# Mutating a nanobody against a Lysobacter DUF2188 protein

The target is a DUF2188 domain-containing protein from Lysobacter, possibly just one domain of it: MLWYYVAPFVDDKWNILFEDQPRPYVYDSQEEALKAAHEAARSYTKKHKAPSGVRTREGDRWRDDGTYGED

The starting binder is a nanobody (VHH): QVQLQESGGGLVQPGGSLRLSCAASGTDFKMFYMGWYRQAPGKERELVASIFSSDIAAYAESVEGRFTISRDNVKNTLYLQMNSLKPEDTAMYYCRDELRGSWGQGTQVTVSS

Here is the predicted structure of the unmutated complex.
């Protein structure tokens, strides 16, 4: 299972981490980062035939926001 | 469990410099995603610098060009070099392991004439 992490960034921005690396784009809101993370996860699962998921920062913890390909 | 310990805070005049250190210890610890936060009295804690496992760093606008975050993977130590310090930089500074959510105890930085 590979996870995309939607995380807070400096100046109230948000980014996405994959395999412990930041992706190059920075988002103005958590909602925008979440939409992009879900698109990336869905595309990953389709291309690689492997499960993926999205997690997002909520307070001091991570929250699971959805998964793909776990059937 | 990761344990984090900050050091290097102190009293400094405006325009001065300080270097903060954050020593990490624990079984199987690796500094994948780390941040420096600060909290002034009566204010919310704010993220001022981040460093990722790729050594890419990001800074809040209020400190960009004055602060430098860095990491020594051999010593498992995170650093914050603070130059051109201003009274507005006065705060308790914390390091954080962003993936595990662990905080250090904090080190006080006071910039006063």

Target and binder are modelled together, so every structure and binding outcome here is computed rather than measured. Residues are numbered sequentially along each chain, not by an antibody scheme.

## The site

On the target, the site spans strand residues Y5, A7 to V10, N15, L17, R57 and W62, and loop residues D11, D20 to P22, G59 and D60.

The nanobody's CDR1 uses Y33 to contact target P8 and L17. In CDR2, F52 lies against target F9, L17 and P22, while S53 and S54 hydrogen-bond to the loop holding D20 and Q21. CDR3 forms salt bridges from R96 to target D60 and from E98 to target R57. Framework residue L47 covers target F9 and V10.

All mutations are in the binder. Each trial is built on and compared with the current lead, the best design so far, which at first is the starting nanobody.

## CDR2 and its surroundings

Q: In trial 1, what comes of F to V at position 52, R to Y at position 96 and G to S at position 101?

A: Computed binding stays about level, and the current lead is kept. The pose shifts, with the smaller V52 touching target Q21 and P24 in place of F9, L17 and P22. In CDR3, Y96 gives up the salt bridge to target D60 but rests against target R57 and hydrogen-bonds to it. S101 only grazes the target. Gains and losses may cancel, though the three effects cannot be separated.

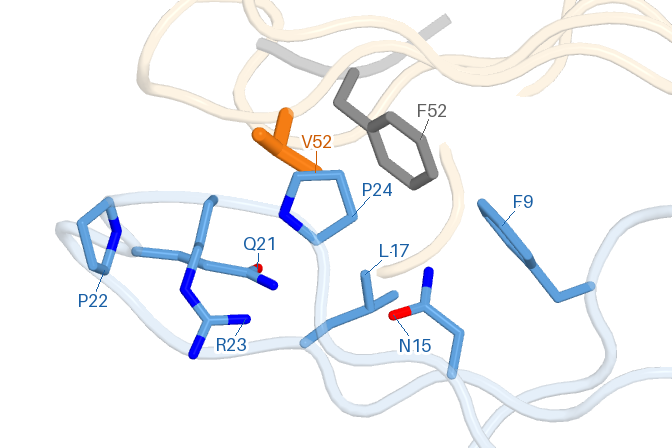
F to V at position 52 near target F9, L17, Q21, P22 and P24, with the old side chain gray, the new one orange and target residues blue. Each close-up shows one of several predicted models, with close polar atoms joined by dashes; a bond that most other predictions lack is treated as absent in the text.

Q: Trial 2 tries Y to W at position 59. How does it fare?

A: The mutation is predicted to weaken binding and is dropped. Y59, in CDR2, only brushes target V10 and D11, and the variant cannot be placed reliably on the target. The larger ring may be hard to accommodate, but such light contacts do not explain the loss.

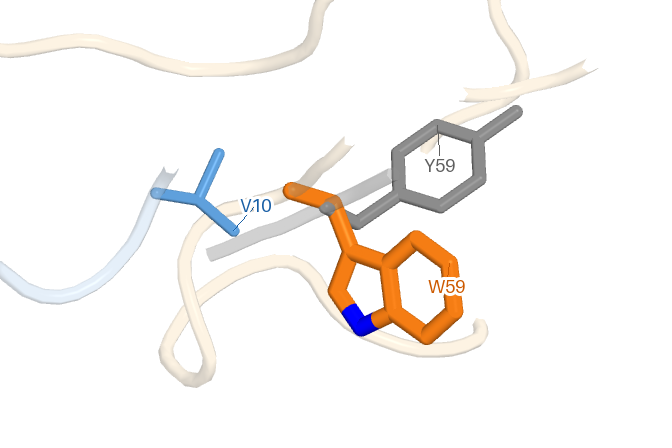
Y to W at position 59 near target V10, with the variant laid onto the earlier design's pose.

Q: What does S to G at position 53 do in trial 3?

A: Computed binding goes down, so serine stays. S53 hydrogen-bonds to target Q21 and to the backbone of target D20, whereas the glycine variant has no dependable pose. Removing the hydroxyl and making the backbone more flexible could both loosen CDR2's hold on this loop.

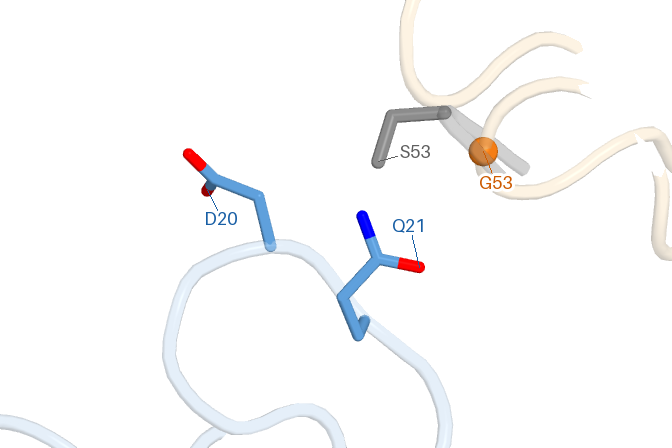
S to G at position 53 beside target D20 and Q21, with the variant laid onto the earlier design's pose.

Q: Trial 4 makes Y to F at position 59. What follows?

A: The predicted effect is roughly neutral, and the current lead stands. Phenylalanine keeps the ring near target V10 and omits the hydroxyl, which suggests that the hydroxyl adds little. The variant's pose is uncertain, so this reading is tentative.

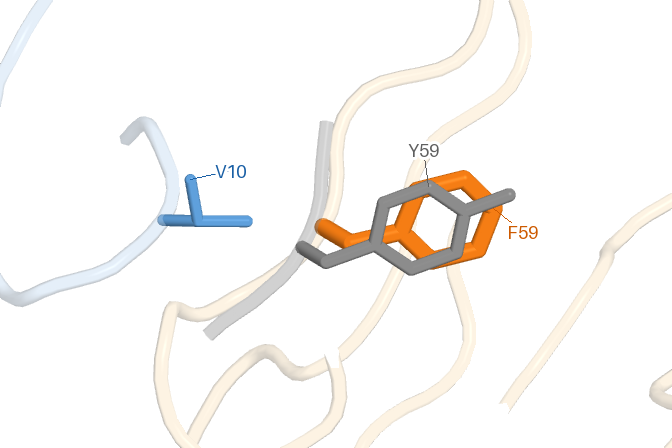
Y to F at position 59 near target V10.

## CDR3 and the neighbouring loops

Q: In trial 5, what is the effect of L to M at position 99?

A: It is predicted to strengthen binding, and the variant becomes the current lead. L99 contributes a backbone hydrogen bond to target W62. M99 keeps that bond and also settles against target Y5 and W62. Its longer, flexible, sulfur-containing side chain probably fits these aromatic rings better than branched leucine. Elsewhere, binder F52 loses contact with target F9.

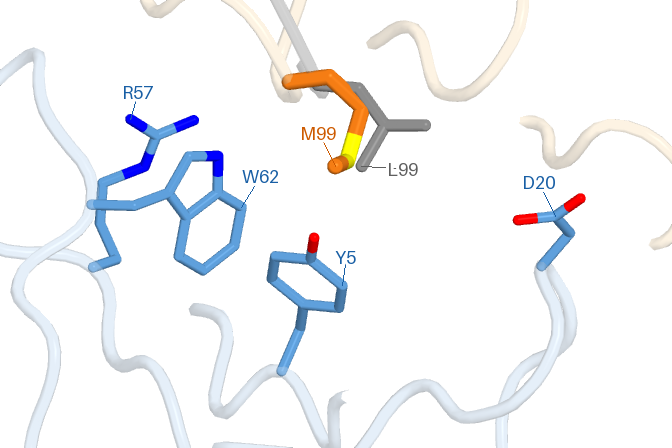
L to M at position 99 with target Y5, D20, R57 and W62.

Q: Trial 6 combines S to D at position 50, S to Q at position 53 and I to Q at position 56. What is the result?

A: Computed binding falls sharply, and the set is discarded. In the current lead, S50 makes no lasting contact, S53 bonds to the backbone of target D20, and I56 leans on target P22. No reliable pose emerges for the variant. The added charge or either glutamine could disturb CDR2, and the trial cannot say which.

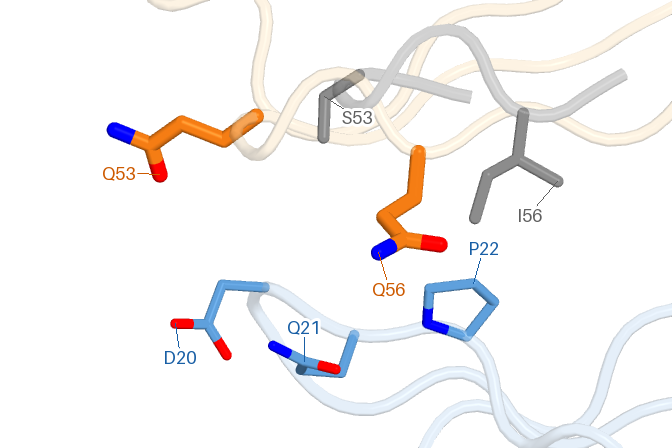
S to Q at position 53 and I to Q at position 56 near target D20, Q21 and P22.

Q: Trial 7 repeats S to G at position 53, now with M99 present. What happens?

A: The predicted effect is again negative, and the current lead is unchanged. The hydrogen bond to the backbone of target D20 disappears, and G53 makes no consistent contact in its place. Matching outcomes in two backgrounds support the idea that this serine helps anchor CDR2.

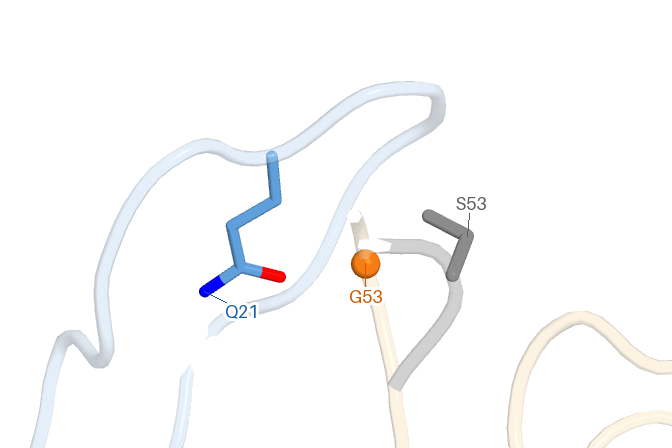
S to G at position 53 near target Q21, with the old binder laid onto the new pose.

Q: How do Y to W at position 59, D to Y at position 97 and R to K at position 100 fare together in trial 8?

A: They are predicted to weaken binding greatly and are not kept. Binder Y59 skims target V10 and D11, R100 skims target D60, and D97 has no stable contact. The variant's placement is unresolved. W59 is unfavorable alone in trial 2 and may contribute, but these sparse contacts do not account for so large a drop.

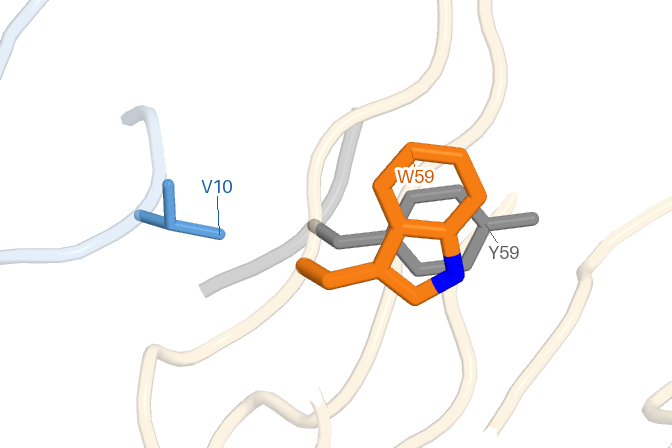
Y to W at position 59 beside target V10.

Q: Trial 9 brings R to K at position 96, E to N at position 98 and G to A at position 101. Where does that lead?

A: The predicted effect is strongly negative, so the current lead remains. Before the change, R96 pairs with target D60 and bonds to the backbone of target G59, E98 pairs with target R57, and G101 hardly meets the target. Lysine keeps a positive charge, but asparagine cannot form a salt bridge. That loss is a plausible cause, although the pose is uncertain and no mutation is isolated.

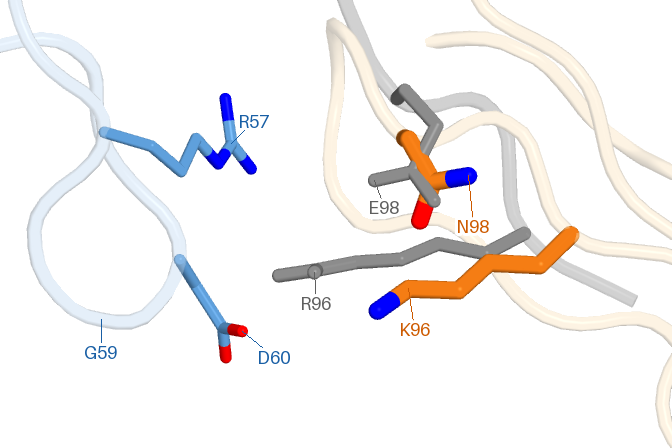
R to K at position 96 and E to N at position 98 near target R57, G59 and D60.

Q: What about trial 10, with Y to F at position 33, S to Y at position 53 and R to S at position 96?

A: Computed binding goes down steeply, and none of the three is carried forward. Each replaces a polar contact point: Y33 bonds to the backbone of target P8, S53 to that of D20, and R96 to G59 and D60. A bulky tyrosine might also crowd position 53. With no trustworthy pose, the loss can only be assigned to the set.

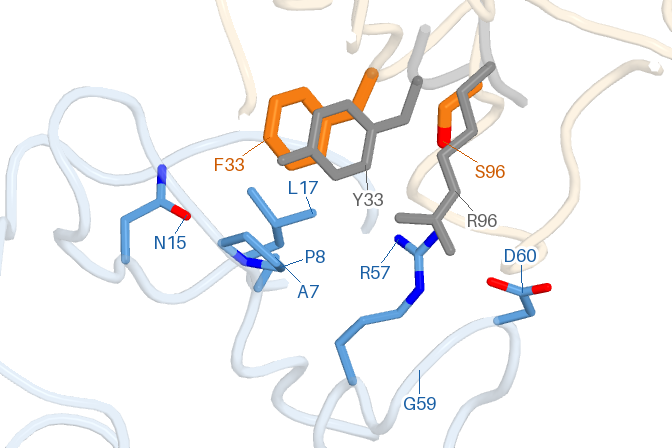
Y to F at position 33 and R to S at position 96 with target P8, L17, R57, G59 and D60.

## CDR1 and CDR2 around target D20

Q: In trial 11, what does F to K at position 32 do?

A: The predicted effect is strongly positive, and this design takes over as the current lead. F32, in CDR1, rests against target D20 but offers nothing to its negative charge. K32 preserves the contact and adds a salt bridge. Supplying that charge partner is the likely source of the gain.

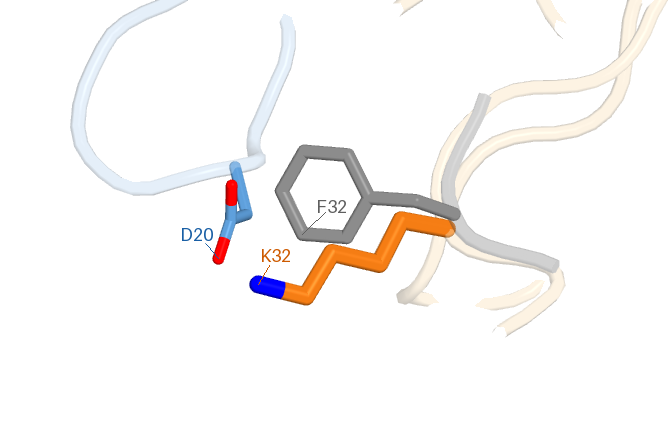
F to K at position 32 beside target D20.

Q: Trial 12 tries K to N at position 32. How does it compare?

A: It is predicted to weaken binding substantially, so K32 is retained. The shorter, neutral asparagine loses both the salt bridge and the close contact with target D20. Binder Y33, F52 and R96 also lose contacts, while I56 picks up target R23 and P24. Polarity alone seems insufficient here, and charge and reach probably matter.

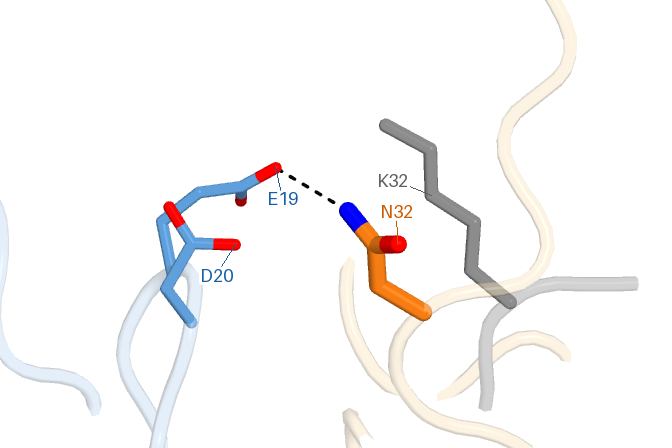
K to N at position 32 near target E19 and D20.

Q: Trial 13 joins F to Y at position 52, S to N at position 54 and I to S at position 56. What is the outcome?

A: Computed binding goes up by a wide margin, and all three enter the current lead. Y52 keeps the ring against target L17 and P22 and adds a hydrogen bond to target N15. N54 nestles against target Q21, where S54 has no steady partner by this stage. S56, like the isoleucine it replaces, only brushes target P22.

Elsewhere, binder E98 regains its salt bridge to target R57 and S53 fits against target D20, though Y33 loses its bond to target P8 and E61 nears the like-charged target D11. The new hydroxyl and amide look well matched to their polar neighbours, but the credit belongs to the trio.

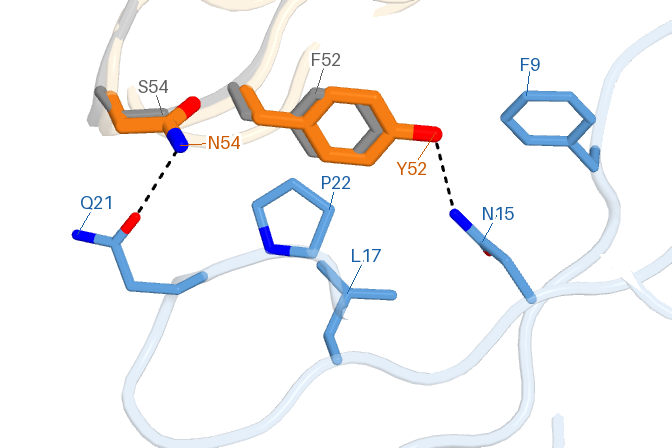
F to Y at position 52 and S to N at position 54 with target F9, N15, L17, Q21 and P22.

## The charged patch and the flanks of the site

Q: In trial 14, what follows from R to S at position 96 alone?

A: Computed binding is essentially unchanged, and the current lead keeps R96. Serine loses the salt bridge to target D60 and the bond to target G59, but also removes a positive charge from beside target R57. Binder E98 gains a backbone bond to target W62. Arginine's attraction and repulsion may roughly balance, which would also fit trial 1.

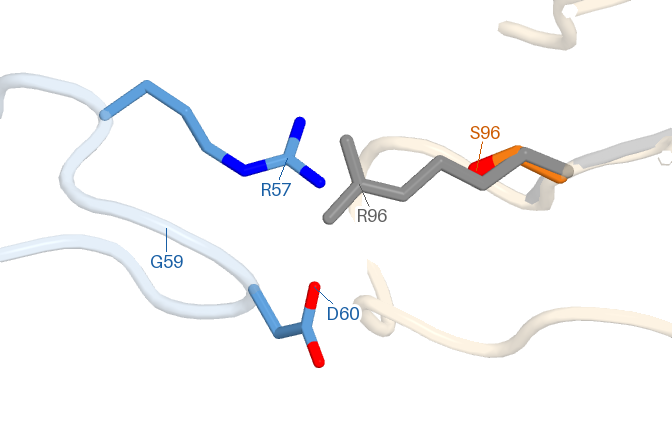
R to S at position 96 near target R57, G59 and D60.

Q: Trial 15 puts in S to R at position 56. What does it do?

A: The predicted effect is negligible, and the mutation is not adopted. S56 only grazes target P22, and R56 finds no lasting partner. The position appears peripheral, with room for a long, charged side chain but nothing to reward it.

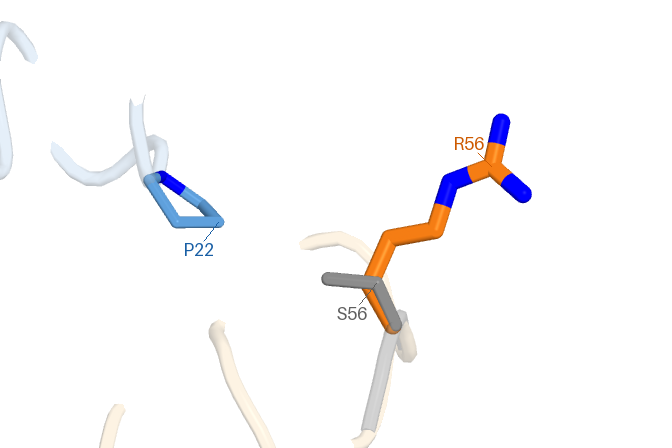
S to R at position 56 near target P22.

Q: What is the effect of E to Y at position 98 in trial 16?

A: Computed binding drops heavily, so E98 stays. Y98 makes backbone hydrogen bonds to target R57 and W62, but the salt bridge to R57 is gone. Those bonds apparently cannot replace the charge pair, and the ring's bulk may add to the cost. Trial 9, which also removes this acid, is consistent with that reading.

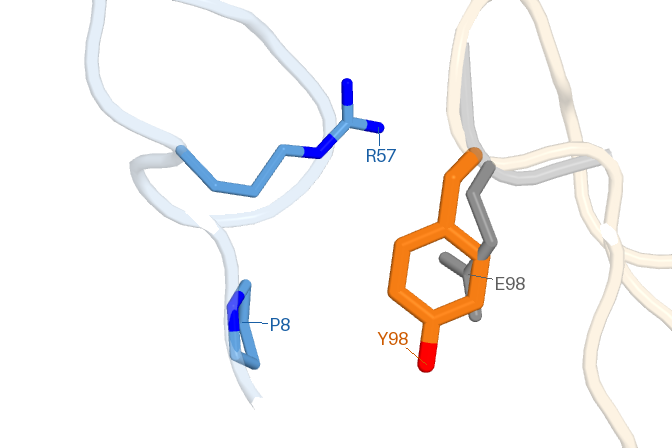
E to Y at position 98 with target P8 and R57.

Q: How does G to K at position 101 perform in trial 17?

A: It is predicted to weaken binding and is set aside. G101 sits just within reach of target D60, whereas K101 lies against D60 and R61 without forming a salt bridge. Binder Y37, R96 and E98 gain hydrogen bonds, but those from R96 to target G59 and from framework W103 to target D60 are lost. The long side chain may disturb this network while placing a positive charge near target R61.

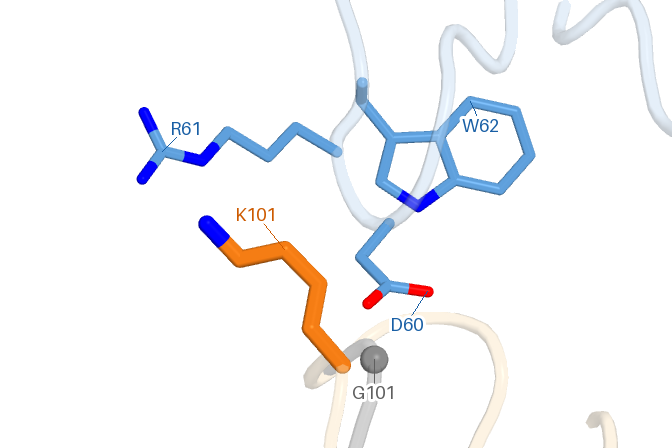
G to K at position 101 near target D60, R61 and W62.

Q: Trial 18 combines K to F at position 32, S to A at position 53 and Y to D at position 59. What results?

A: The predicted effect is severely negative, and the current lead holds. F32 loses the salt bridge to target D20, A53 loses the hydrogen bond to its backbone, and D59 just skims target V10. New contacts from binder Y33, A60 and E61 do not make up the difference. Losing both links to D20 is a likely explanation given the earlier single mutations, though each one's share is unknown.

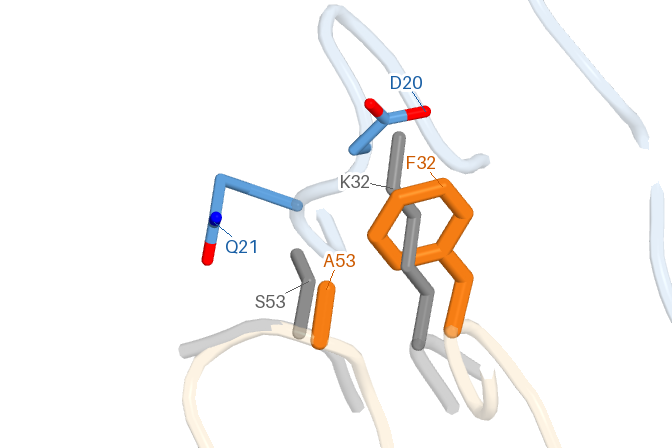
S to A at position 53 and K to F at position 32 beside target D20 and Q21.

## What this target wants from a binder

The best design overall comes from trial 13 and carries K32, Y52, N54, S56 and M99: QVQLQESGGGLVQPGGSLRLSCAASGTDFKMKYMGWYRQAPGKERELVASIYSNDSAAYAESVEGRFTISRDNVKNTLYLQMNSLKPEDTAMYYCRDEMRGSWGQGTQVTVSS

It is predicted to bind far more strongly than the starting nanobody, and its interface is modelled with confidence.

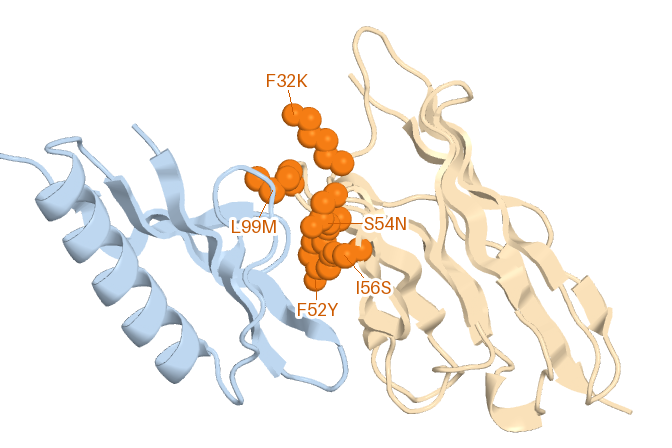
The whole final complex, with the target pale blue, the binder pale orange and the side chains that differ from the start as orange spheres.

The predictions favor two charge pairs above all: a long, positive side chain at binder position 32 for target D20, and an acid at position 98 for target R57. They also favor serine at position 53 for the D20 backbone and flexible, nonpolar methionine at position 99 for target Y5 and W62. Y52 and N54, favored as a set with S56, engage target N15, L17, Q21 and P22. Binder Y33, L47 and A58 supply packing across target A7, F9, V10 and L17, though none is tested alone.

Positions 56 and 96 look more forgiving, even though R96 forms a salt bridge. The predictions argue against neutral residues at 32 or 98, glycine at 53, tryptophan at 59 and lysine at 101.